A lone tryptophan marks this site on MarR, the multiple antibiotic resistance protein, where the target's helices meet a patch of strands and loops. The binder set against it was a 92-residue minibinder. All structures and binding effects described here were computed, and would need experiments to confirm them.

Target sequence: MPTLELEDCINYLLTTVQHQVFQLMSTALAPYNITPGQYGVLNCLWTGRGDTPKDVAQVLNLETSTVSGLLDKMQKRGVIDRMTNTADRRGIQILLTPEGEALREPISAAIRDVNAQVLSDLSPEEAAGLLSGLRSLMSRLCCQVEP

Starting binder: SKEEFFKAVEEFIEEAEKYIESLEEEKKKYEELGEKSPSGIDYSDAISNLKNTAKVLKLLLSSAKKGNEEAFLKLIEYYEAGKKLLEKILSQ

The two are predicted to dock like this:
């Protein structure tokens, strides 16, 4: 039985590419003092996909302790606030500050540029196929419901 | 007074929500035609910003009316920022 080559191992491919993309994103976000992880939280808030630590963790596929750490730094950075939920005294409501709101346009442009840079050496057909395949895998691996 | 301020915030939220509907209709019109907005407005960004603003203001207003002083102080800040956002969008 032949050994699977590393270049045919999905985990190796994803890990290697992700590391390189992460570096590009970190560089593009540095002028705004926002990390790639913090960008994920901001995106949830900007797009209305989640505004509690639990919902953000679910959307980003992160542990709630990881999200809590991101929120601590983001609040210190001034891009979010937190408020105790009046309906659930232990619940936390995440609020986007005016500064966090203002970052949406420039950061969105920077991320579009990173995407273009990452995909630049692929043909348009290869780039479209890659994105389509990754979205399909996300749908099947992250969103399956087992009765 | 606090009551006058709360009323002003409520009126602003209502104004913002009506304008969101207007922007959604304009976005739909230009998407069907395959054209860019003649005013230069990025409708998706403007709609998202106003929706987030209205959402935050509603949460703060509800909490401030219940006597939460932290929410009241934040409401003042977010209301002023919301007014500037709407002015920026309308000036485009």
């Amino acid at each position: 039985m032949p050994t699977l080559e590393l270049e045919d191992c999905i985990n190796y491919l994803l890990t290697t590419v992700q590391h390189q993309v992460f570096q590009l994103m970190s560089t593009a976000l540095a002028p705004y003092n926002i990390t790639p992880g913090q960008y994920g939280v901001l995106n949830c808030l900007w797009t209305g996909r989640g505004d509690t630590p639990k919902d953000v963790a679910q959307v980003l596929n992160l542990e709630t302790s990881t999200v809590s750490g991101l929120l601590d730094k983001m609040q210190k950075r001034g891009v979010i606030d937190r408020m105790t939920n009046t309906a659930d005294r232990r619940g936390i409501q995440i609020l986007l500050t005016p500064e966090g709101e203002a970052l949406r346009e420039p950061i969105s442009a920077a991320i579009r540029d990173v995407n273009a840079q990452v995909l630049s050496d692929l043909s348009p057909e290869e780039a479209a196929g890659l994105l389509s395949g990754l979205r399909s895998l996300m749908s099947r691996l992250c969103c399956q419901v087992e009765p | 007074s606090k009551e006058e301020f709360f009323k002003a915030v409520e009126e602003f939220i209502e104004e913002a929500e009506k304008y969101i509907e207007s922007l959604e209709e304009e976005k739909k019109k230009y998407e069907e035609l395959g054209e860019k907005s003649p005013s230069g407005i990025d409708y998706s960004d403007a709609i998202s910003n106003l929706k987030n603003t209205a959402k935050v203001l509603k949460l703060l207003l509800s909490s401030a009316k219940k006597g939460n002083e932290e929410a009241f102080l934040k409401l003042i800040e977010y209301y002023e920022a919301g007014k500037k956002l709407l002015e920026k969008i309308l000036s485009q």

The starting binder met MarR with its second and third helices. On helix 2, D45 and N49 engaged target R104, N52 hydrogen-bonded to the backbone of target L45 and W46, K55 paired with target D51, and L59 lay against target Q93. Helix 3 faced the target's D81 and its stretch from L96 to P98.

The first trial made the edit Y78→L on helix 3. The tyrosine had hydrogen-bonded to target D81 and the L96 backbone while resting against L96, T97 and P98. Relative to the starting design, predicted binding deteriorated. The variant could not be placed reliably on MarR, so its contacts were unknown, but leucine has neither the hydroxyl nor the broad ring that probably served here.

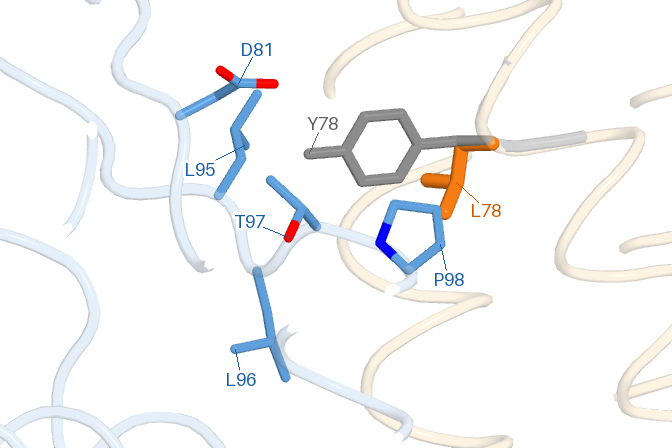
Y78→L laid onto the earlier pose, with the old side chain gray, the new one orange, and target D81 and L95 to P98 blue. Only one of the repeated predictions is pictured each time, with dashes for its possible hydrogen bonds; some don't hold up in repeat predictions, and the text doesn't count them.

K74→S, a turn away on the same helix, replaced a lysine that formed a salt bridge with target D81. The variant was expected to fall short of the starting design. No dependable bound structure emerged. A short, uncharged serine presumably could not stand in for the charge pair.

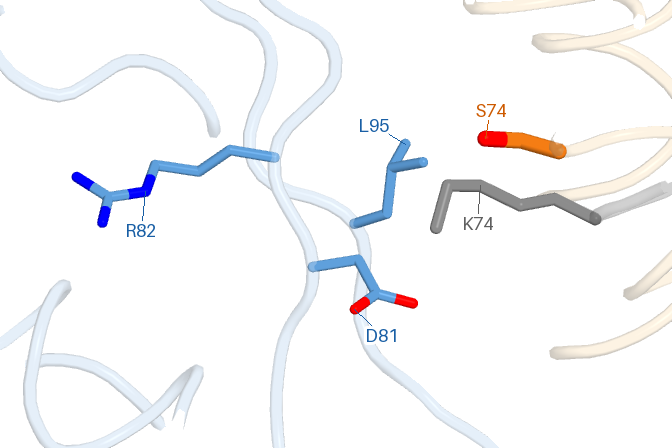
K74→S beside target D81, R82 and L95.

E77→L changed a helix 3 glutamate that sat near the like charge of target D81. The edit was predicted to be neutral for binding. Leucine only grazed target P98, and the result suggested that any repulsion between the two acids had cost little.

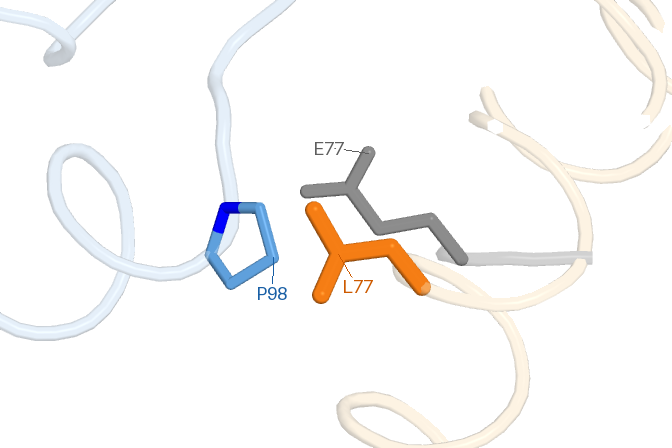
E77→L beside target P98.

On helix 2, S48→W put a large ring in place of a serine that just reached target W46. Computed binding stayed about the same. The tryptophan lay against target W46, E101 and R104, and binder N52 gained a hydrogen bond to E101. Binder D42, however, came near target E105, and that acidic pairing may have offset the gains.

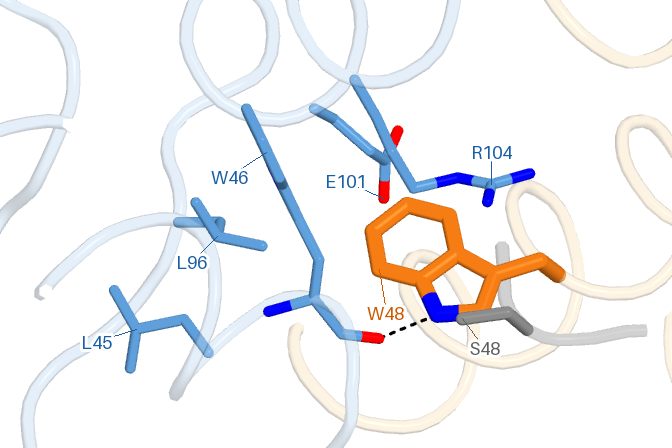
S48→W among target L45, W46, L96, E101 and R104.

E70→H/L85→S altered two helix 3 residues in glancing contact with target R82 and E101, respectively. The variant was expected to roughly equal the starting design. Neither new side chain kept a steady contact, although binder L60 settled against target L95. Both positions appeared peripheral.

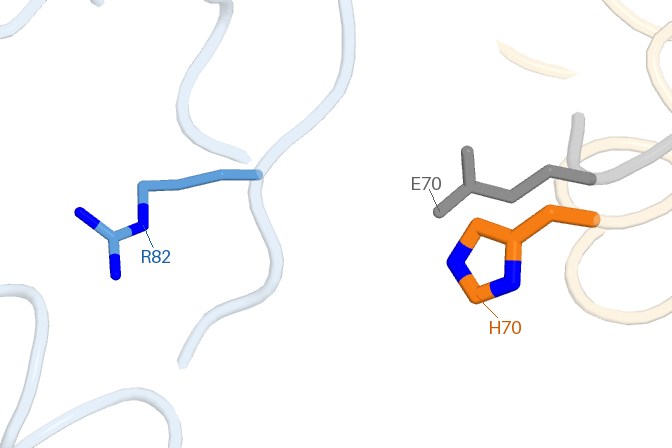
E70→H beside target R82.

E70→Q took the same glutamate, at the edge of target R82, to its uncharged amide. The edit was predicted to make little difference. Glutamine leaned on target M83, and binder S48 gained a hydrogen bond to target R104, without evident benefit. The charge at position 70 seemed dispensable.

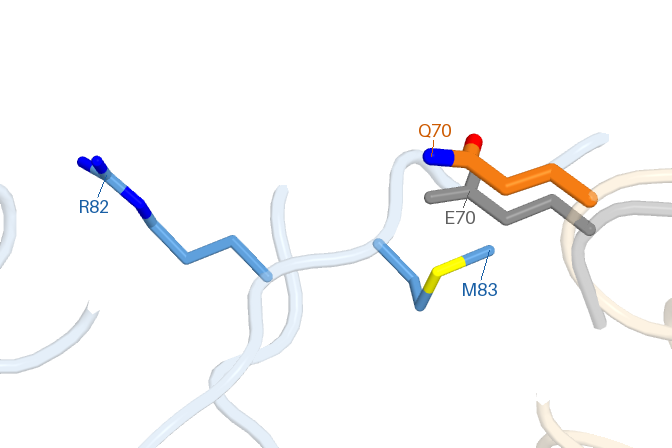
E70→Q with target R82 and M83.

V56→I enlarged a helix 2 valine that brushed target L95 and L96. Modelled binding was essentially unchanged. Isoleucine made fuller contact with L96, but a little more hydrocarbon here apparently offered no real advantage.

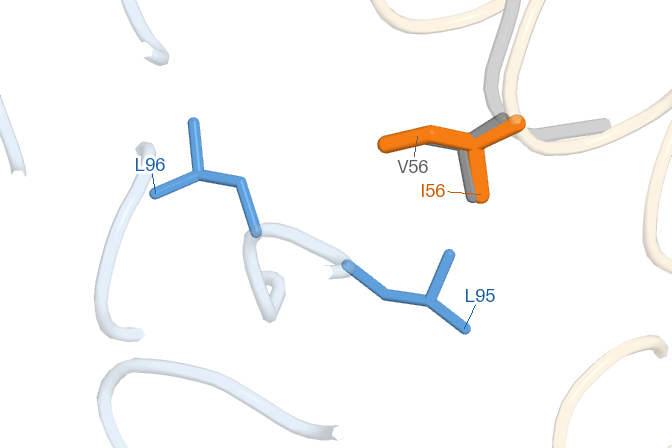
V56→I with target L95 and L96.

Y78→I substituted a branched aliphatic residue for the tyrosine that bonded to target D81 and lay along L96 to P98. The variant was expected to bind less well than the starting design. As with leucine, no trustworthy placement was found, and the two results implied that hydrophobicity alone could not replace this tyrosine.

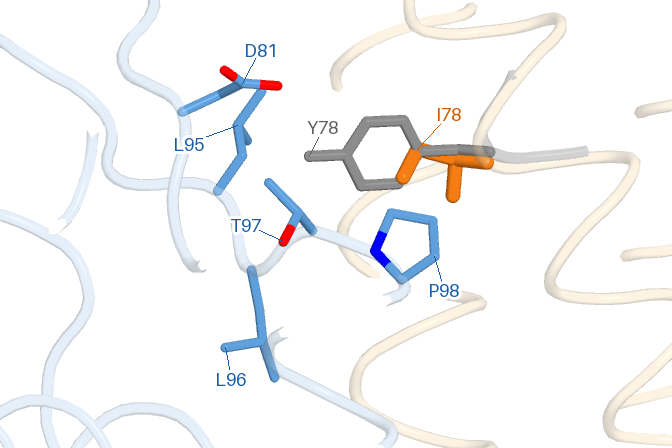
Y78→I laid onto the earlier pose, near target D81 and L95 to P98.

A71→Q lengthened a helix 3 alanine that only just met target M83. The prediction was neutral. Glutamine rested against the methionine, but, as at position 70, laying a flexible polar side chain there seemed to add little.

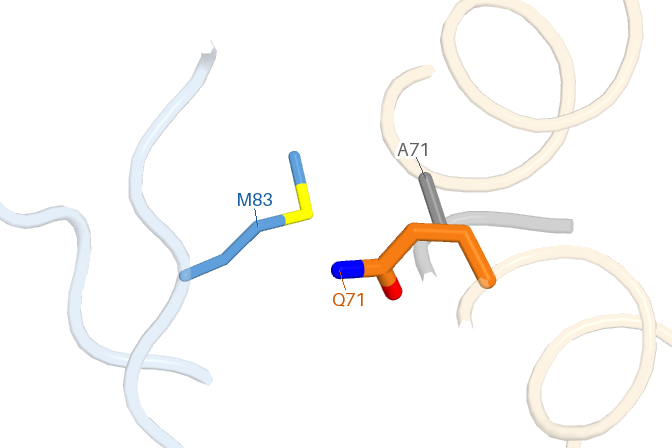
A71→Q beside target M83.

N49→K replaced the helix 2 asparagine that hydrogen-bonded to target R104. Relative to the starting design, predicted binding improved. Lysine ran along target E101 and R104 and ended in a salt bridge with E105, so its reach and positive charge probably suited the acidic residues of this target helix. The variant became the best design so far, and K49 was carried forward.

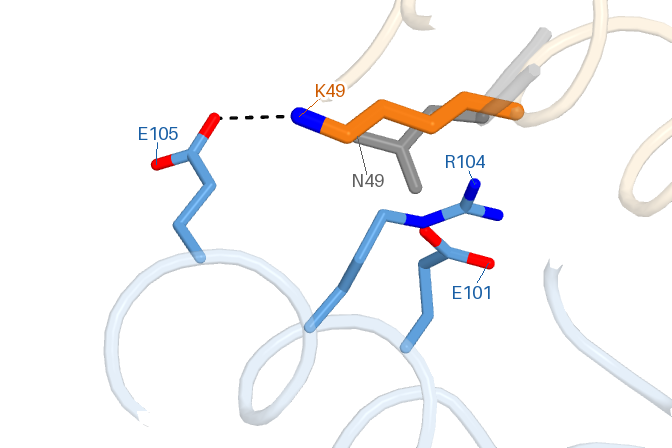
N49→K with target E101, R104 and E105.

S63→E/K66→V came next, farther along helix 2, where the serine had skimmed target M83 and the lysine target T86. The variant was expected to surpass the best design so far. E63 nestled against T86 and hydrogen-bonded to both its side chain and its backbone, while V66 had no lasting contact. Binder L59 also gained packing with target M83 and N85, and binder K74 with M83. The grip on the loop was a likely cause, though neither edit was tested alone. Both were kept.

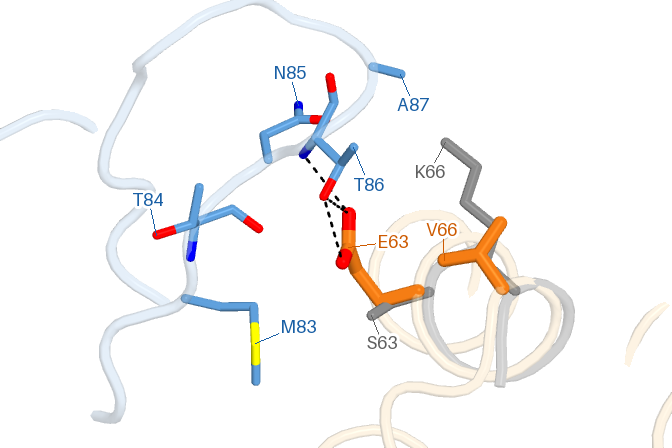
S63→E/K66→V along target M83 to A87.

K49→S/N52→E changed two helix 2 residues: the lysine that lay on target R104 and paired with E105, and the asparagine that bonded to the target's L45 and W46 backbone. The pair was predicted to be strongly detrimental. S49 hydrogen-bonded to target E101 and R104, and E52 rested on target L96, but the salt bridge and backbone bonds were gone, as was binder L59's contact with target Q93. Either edit could have driven the drop.

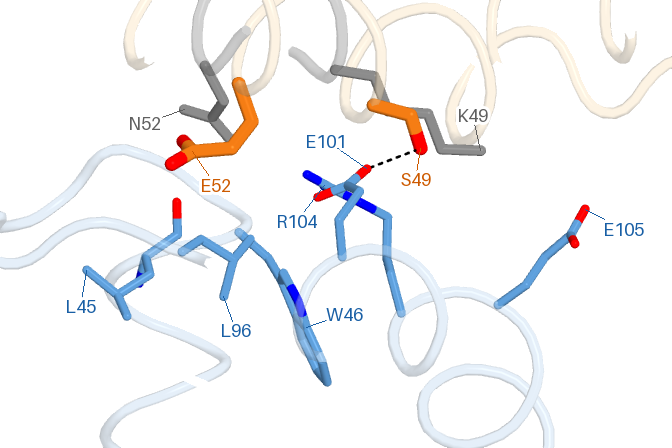
K49→S/N52→E with target L45, W46, L96, E101, R104 and E105.

L59→R placed a charge where a helix 2 leucine sat among target M83, N85, Q93 and L95. Against the best design so far, computed binding weakened. Arginine formed a salt bridge with target D51 and a hydrogen bond to Q93, but gave up the leucine's packing. The new polar links probably could not repay the loss of that largely nonpolar fit.

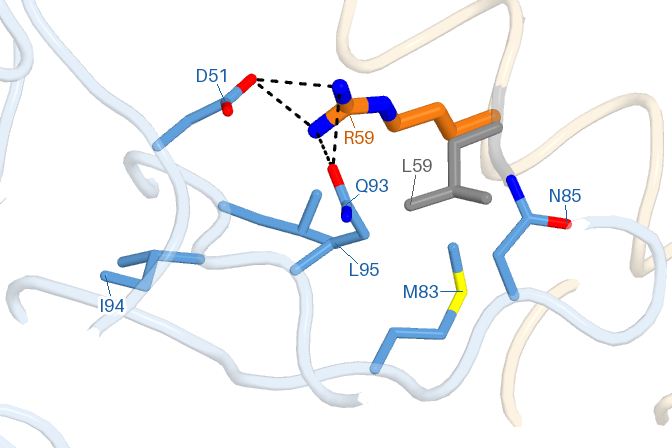
L59→R among target D51, M83, N85, Q93 and L95.

S48→N/Y78→Q involved both helices. The serine had been bonding to target R104 and the W46 backbone, while the tyrosine bonded to target D81 and covered T97 and P98. The variant was expected to fall far short of the best design so far. N48 made only faint contact with its former partners. Q78 reached the target's L96 backbone and P98 but missed D81. Losing the tyrosine plausibly hurt again, although its share could not be separated.

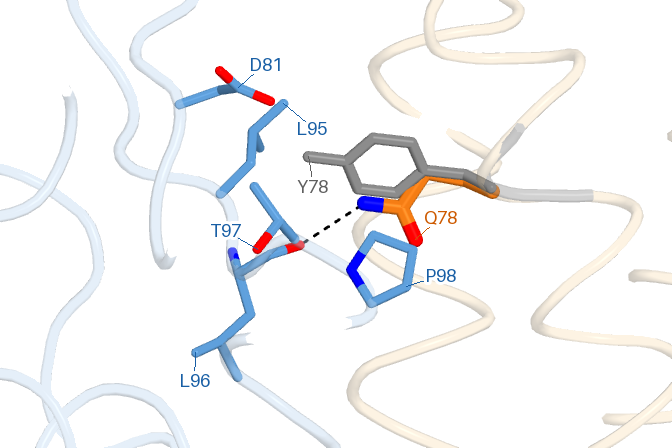
Y78→Q with target D81 and L95 to P98.

K74→H/Y78→Q replaced both helix 3 partners of target D81; the lysine had also touched target M83, and the tyrosine T97 and P98. Together the edits were predicted to harm binding severely. The complex could not be modelled with confidence. Histidine is shorter than lysine and mostly uncharged, and glutamine has no ring, so the hold around D81 may have given way.

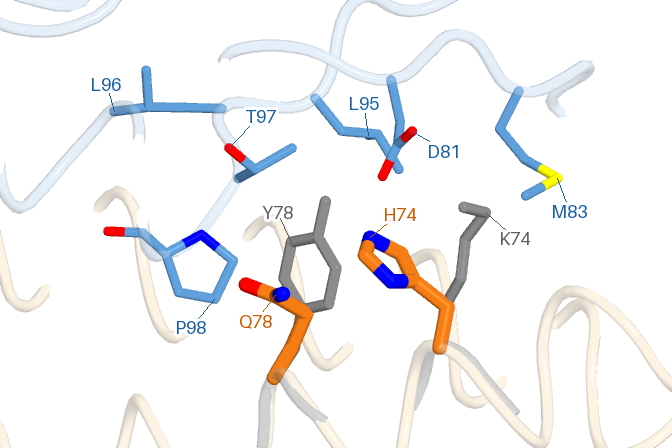
K74→H/Y78→Q laid onto the earlier pose, near target D81, M83 and L95 to P98.

L59→Q/E63→S changed the helix 2 leucine lying among target M83, N85, Q93 and L95, and the glutamate bonded to target T86. Predicted binding deteriorated sharply. Q59 hydrogen-bonded to Q93 and still touched L95, but S63 hardly reached the loop. Binder N52 also lost its bonds to the target's L45 and W46 backbone, hinting that the pair had unsettled the helix well beyond the edited positions.

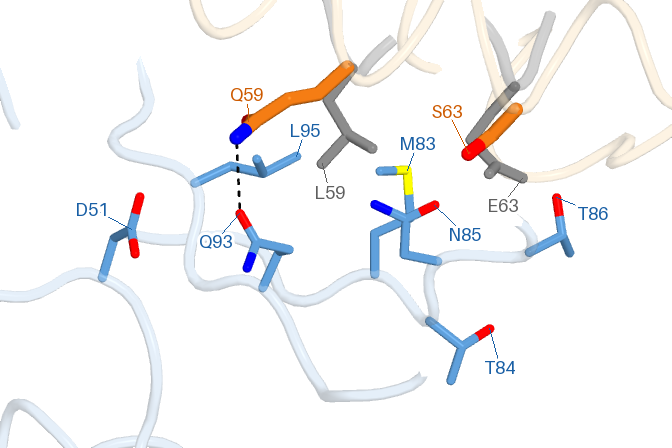
L59→Q/E63→S with target D51, M83 to T86, Q93 and L95.

V56→N put an amide in place of the helix 2 valine, which by then made just a light contact with target L96. The variant was expected to outperform the best design so far. Asparagine lay against target L95 and hydrogen-bonded to the L96 backbone, and binder Y78 gained contact with L95. Since isoleucine had changed little in the starting design, the backbone bond was a likelier explanation than size. N56 was carried forward.

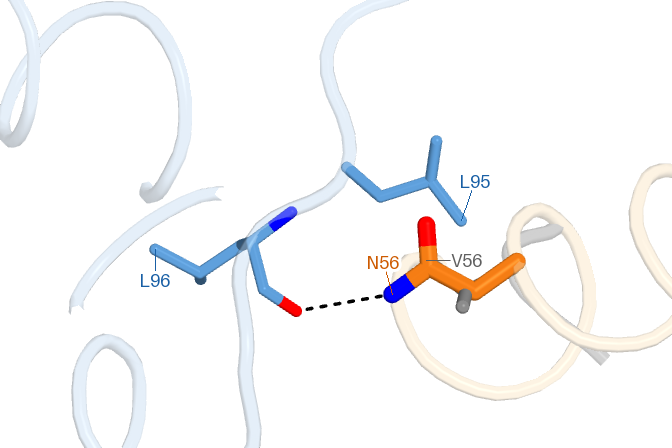
V56→N with target L95 and L96.

E70→V shortened the helix 3 glutamate, which now rested on target M83. The edit was predicted to be neutral and was not kept. Valine retained only a trace of that contact, reinforcing the impression from histidine and glutamine that this position contributed little.

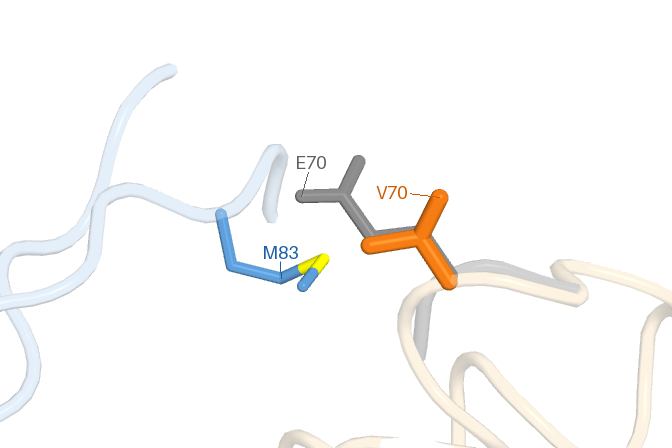
E70→V beside target M83.

S48→W/A81→F introduced aromatic rings at the helix 2 serine bonded to target R104 and the helix 3 alanine against target P98. Relative to the best design so far, modelled binding declined. F81 stayed on P98, and W48 spread over target W46, L96, E101 and R104, bonding to the W46 backbone. But binder K49 lost its salt bridge to target E105, binder D42 approached that acid, and binder N52 lost its bond to target L45. Tryptophan had been neutral before K49 arrived, so it may have crowded the lysine, though a cost from F81 could not be excluded.

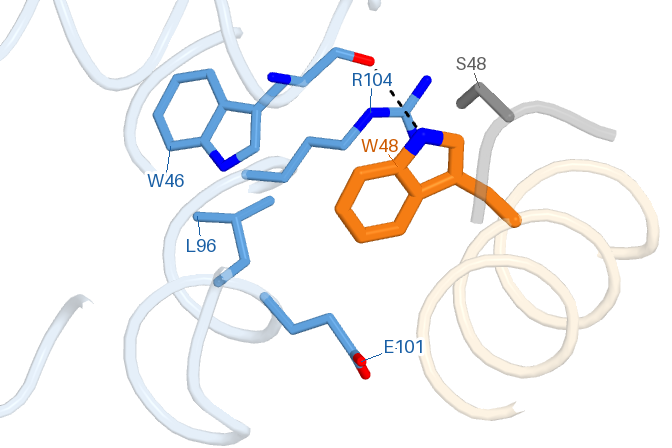
S48→W with target W46, L96, E101 and R104.

The best design overall carried N49→K/V56→N/S63→E/K66→V. It was predicted to bind far better than the starting design, and its interface was modelled with confidence.

Final binder: SKEEFFKAVEEFIEEAEKYIESLEEEKKKYEELGEKSPSGIDYSDAISKLKNTAKNLKLLLSEAKVGNEEAFLKLIEYYEAGKKLLEKILSQ

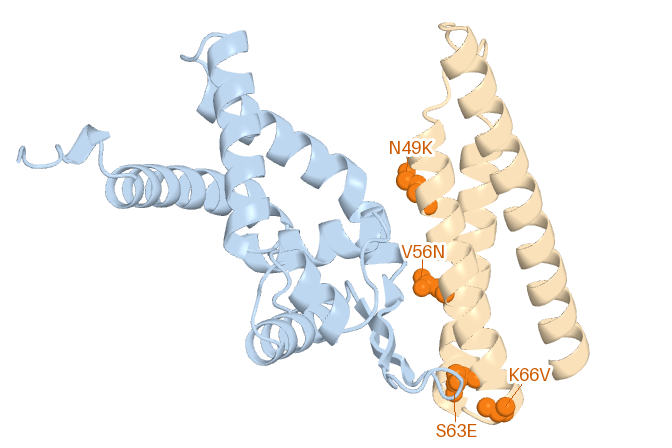
The whole final complex, with MarR pale blue, the binder pale orange, and side chains that differ from the start as orange spheres.

The predictions favored a binder that surrounded a compact nonpolar contact with well-placed polar groups, several aimed at MarR's backbone. On helix 3, that meant a tyrosine at 78 and a lysine at 74, both holding target D81, with the ring against L95, T97 and P98. On helix 2, it meant a leucine at 59 over target M83 and L95, a long positive side chain at 49 reaching target E105, and a small amide at 56 bonding to the target's L96 backbone. Asparagine at 52, on the target's L45 and W46 backbone, and glutamate at 63, on target T86, also looked valuable, though both were changed only in paired edits. Binder K55 kept its salt bridge with target D51 but was never varied.

The predictions went against replacing binder Y78 or K74, against arginine at 59, and against the paired large aromatics at 48 and 81. Binder positions 70, 71, 77 and 85 tolerated the edits tried without rewarding them. Extra contact alone was a poor guide, and the favored designs added a salt bridge or a backbone hydrogen bond while leaving the main anchors in place.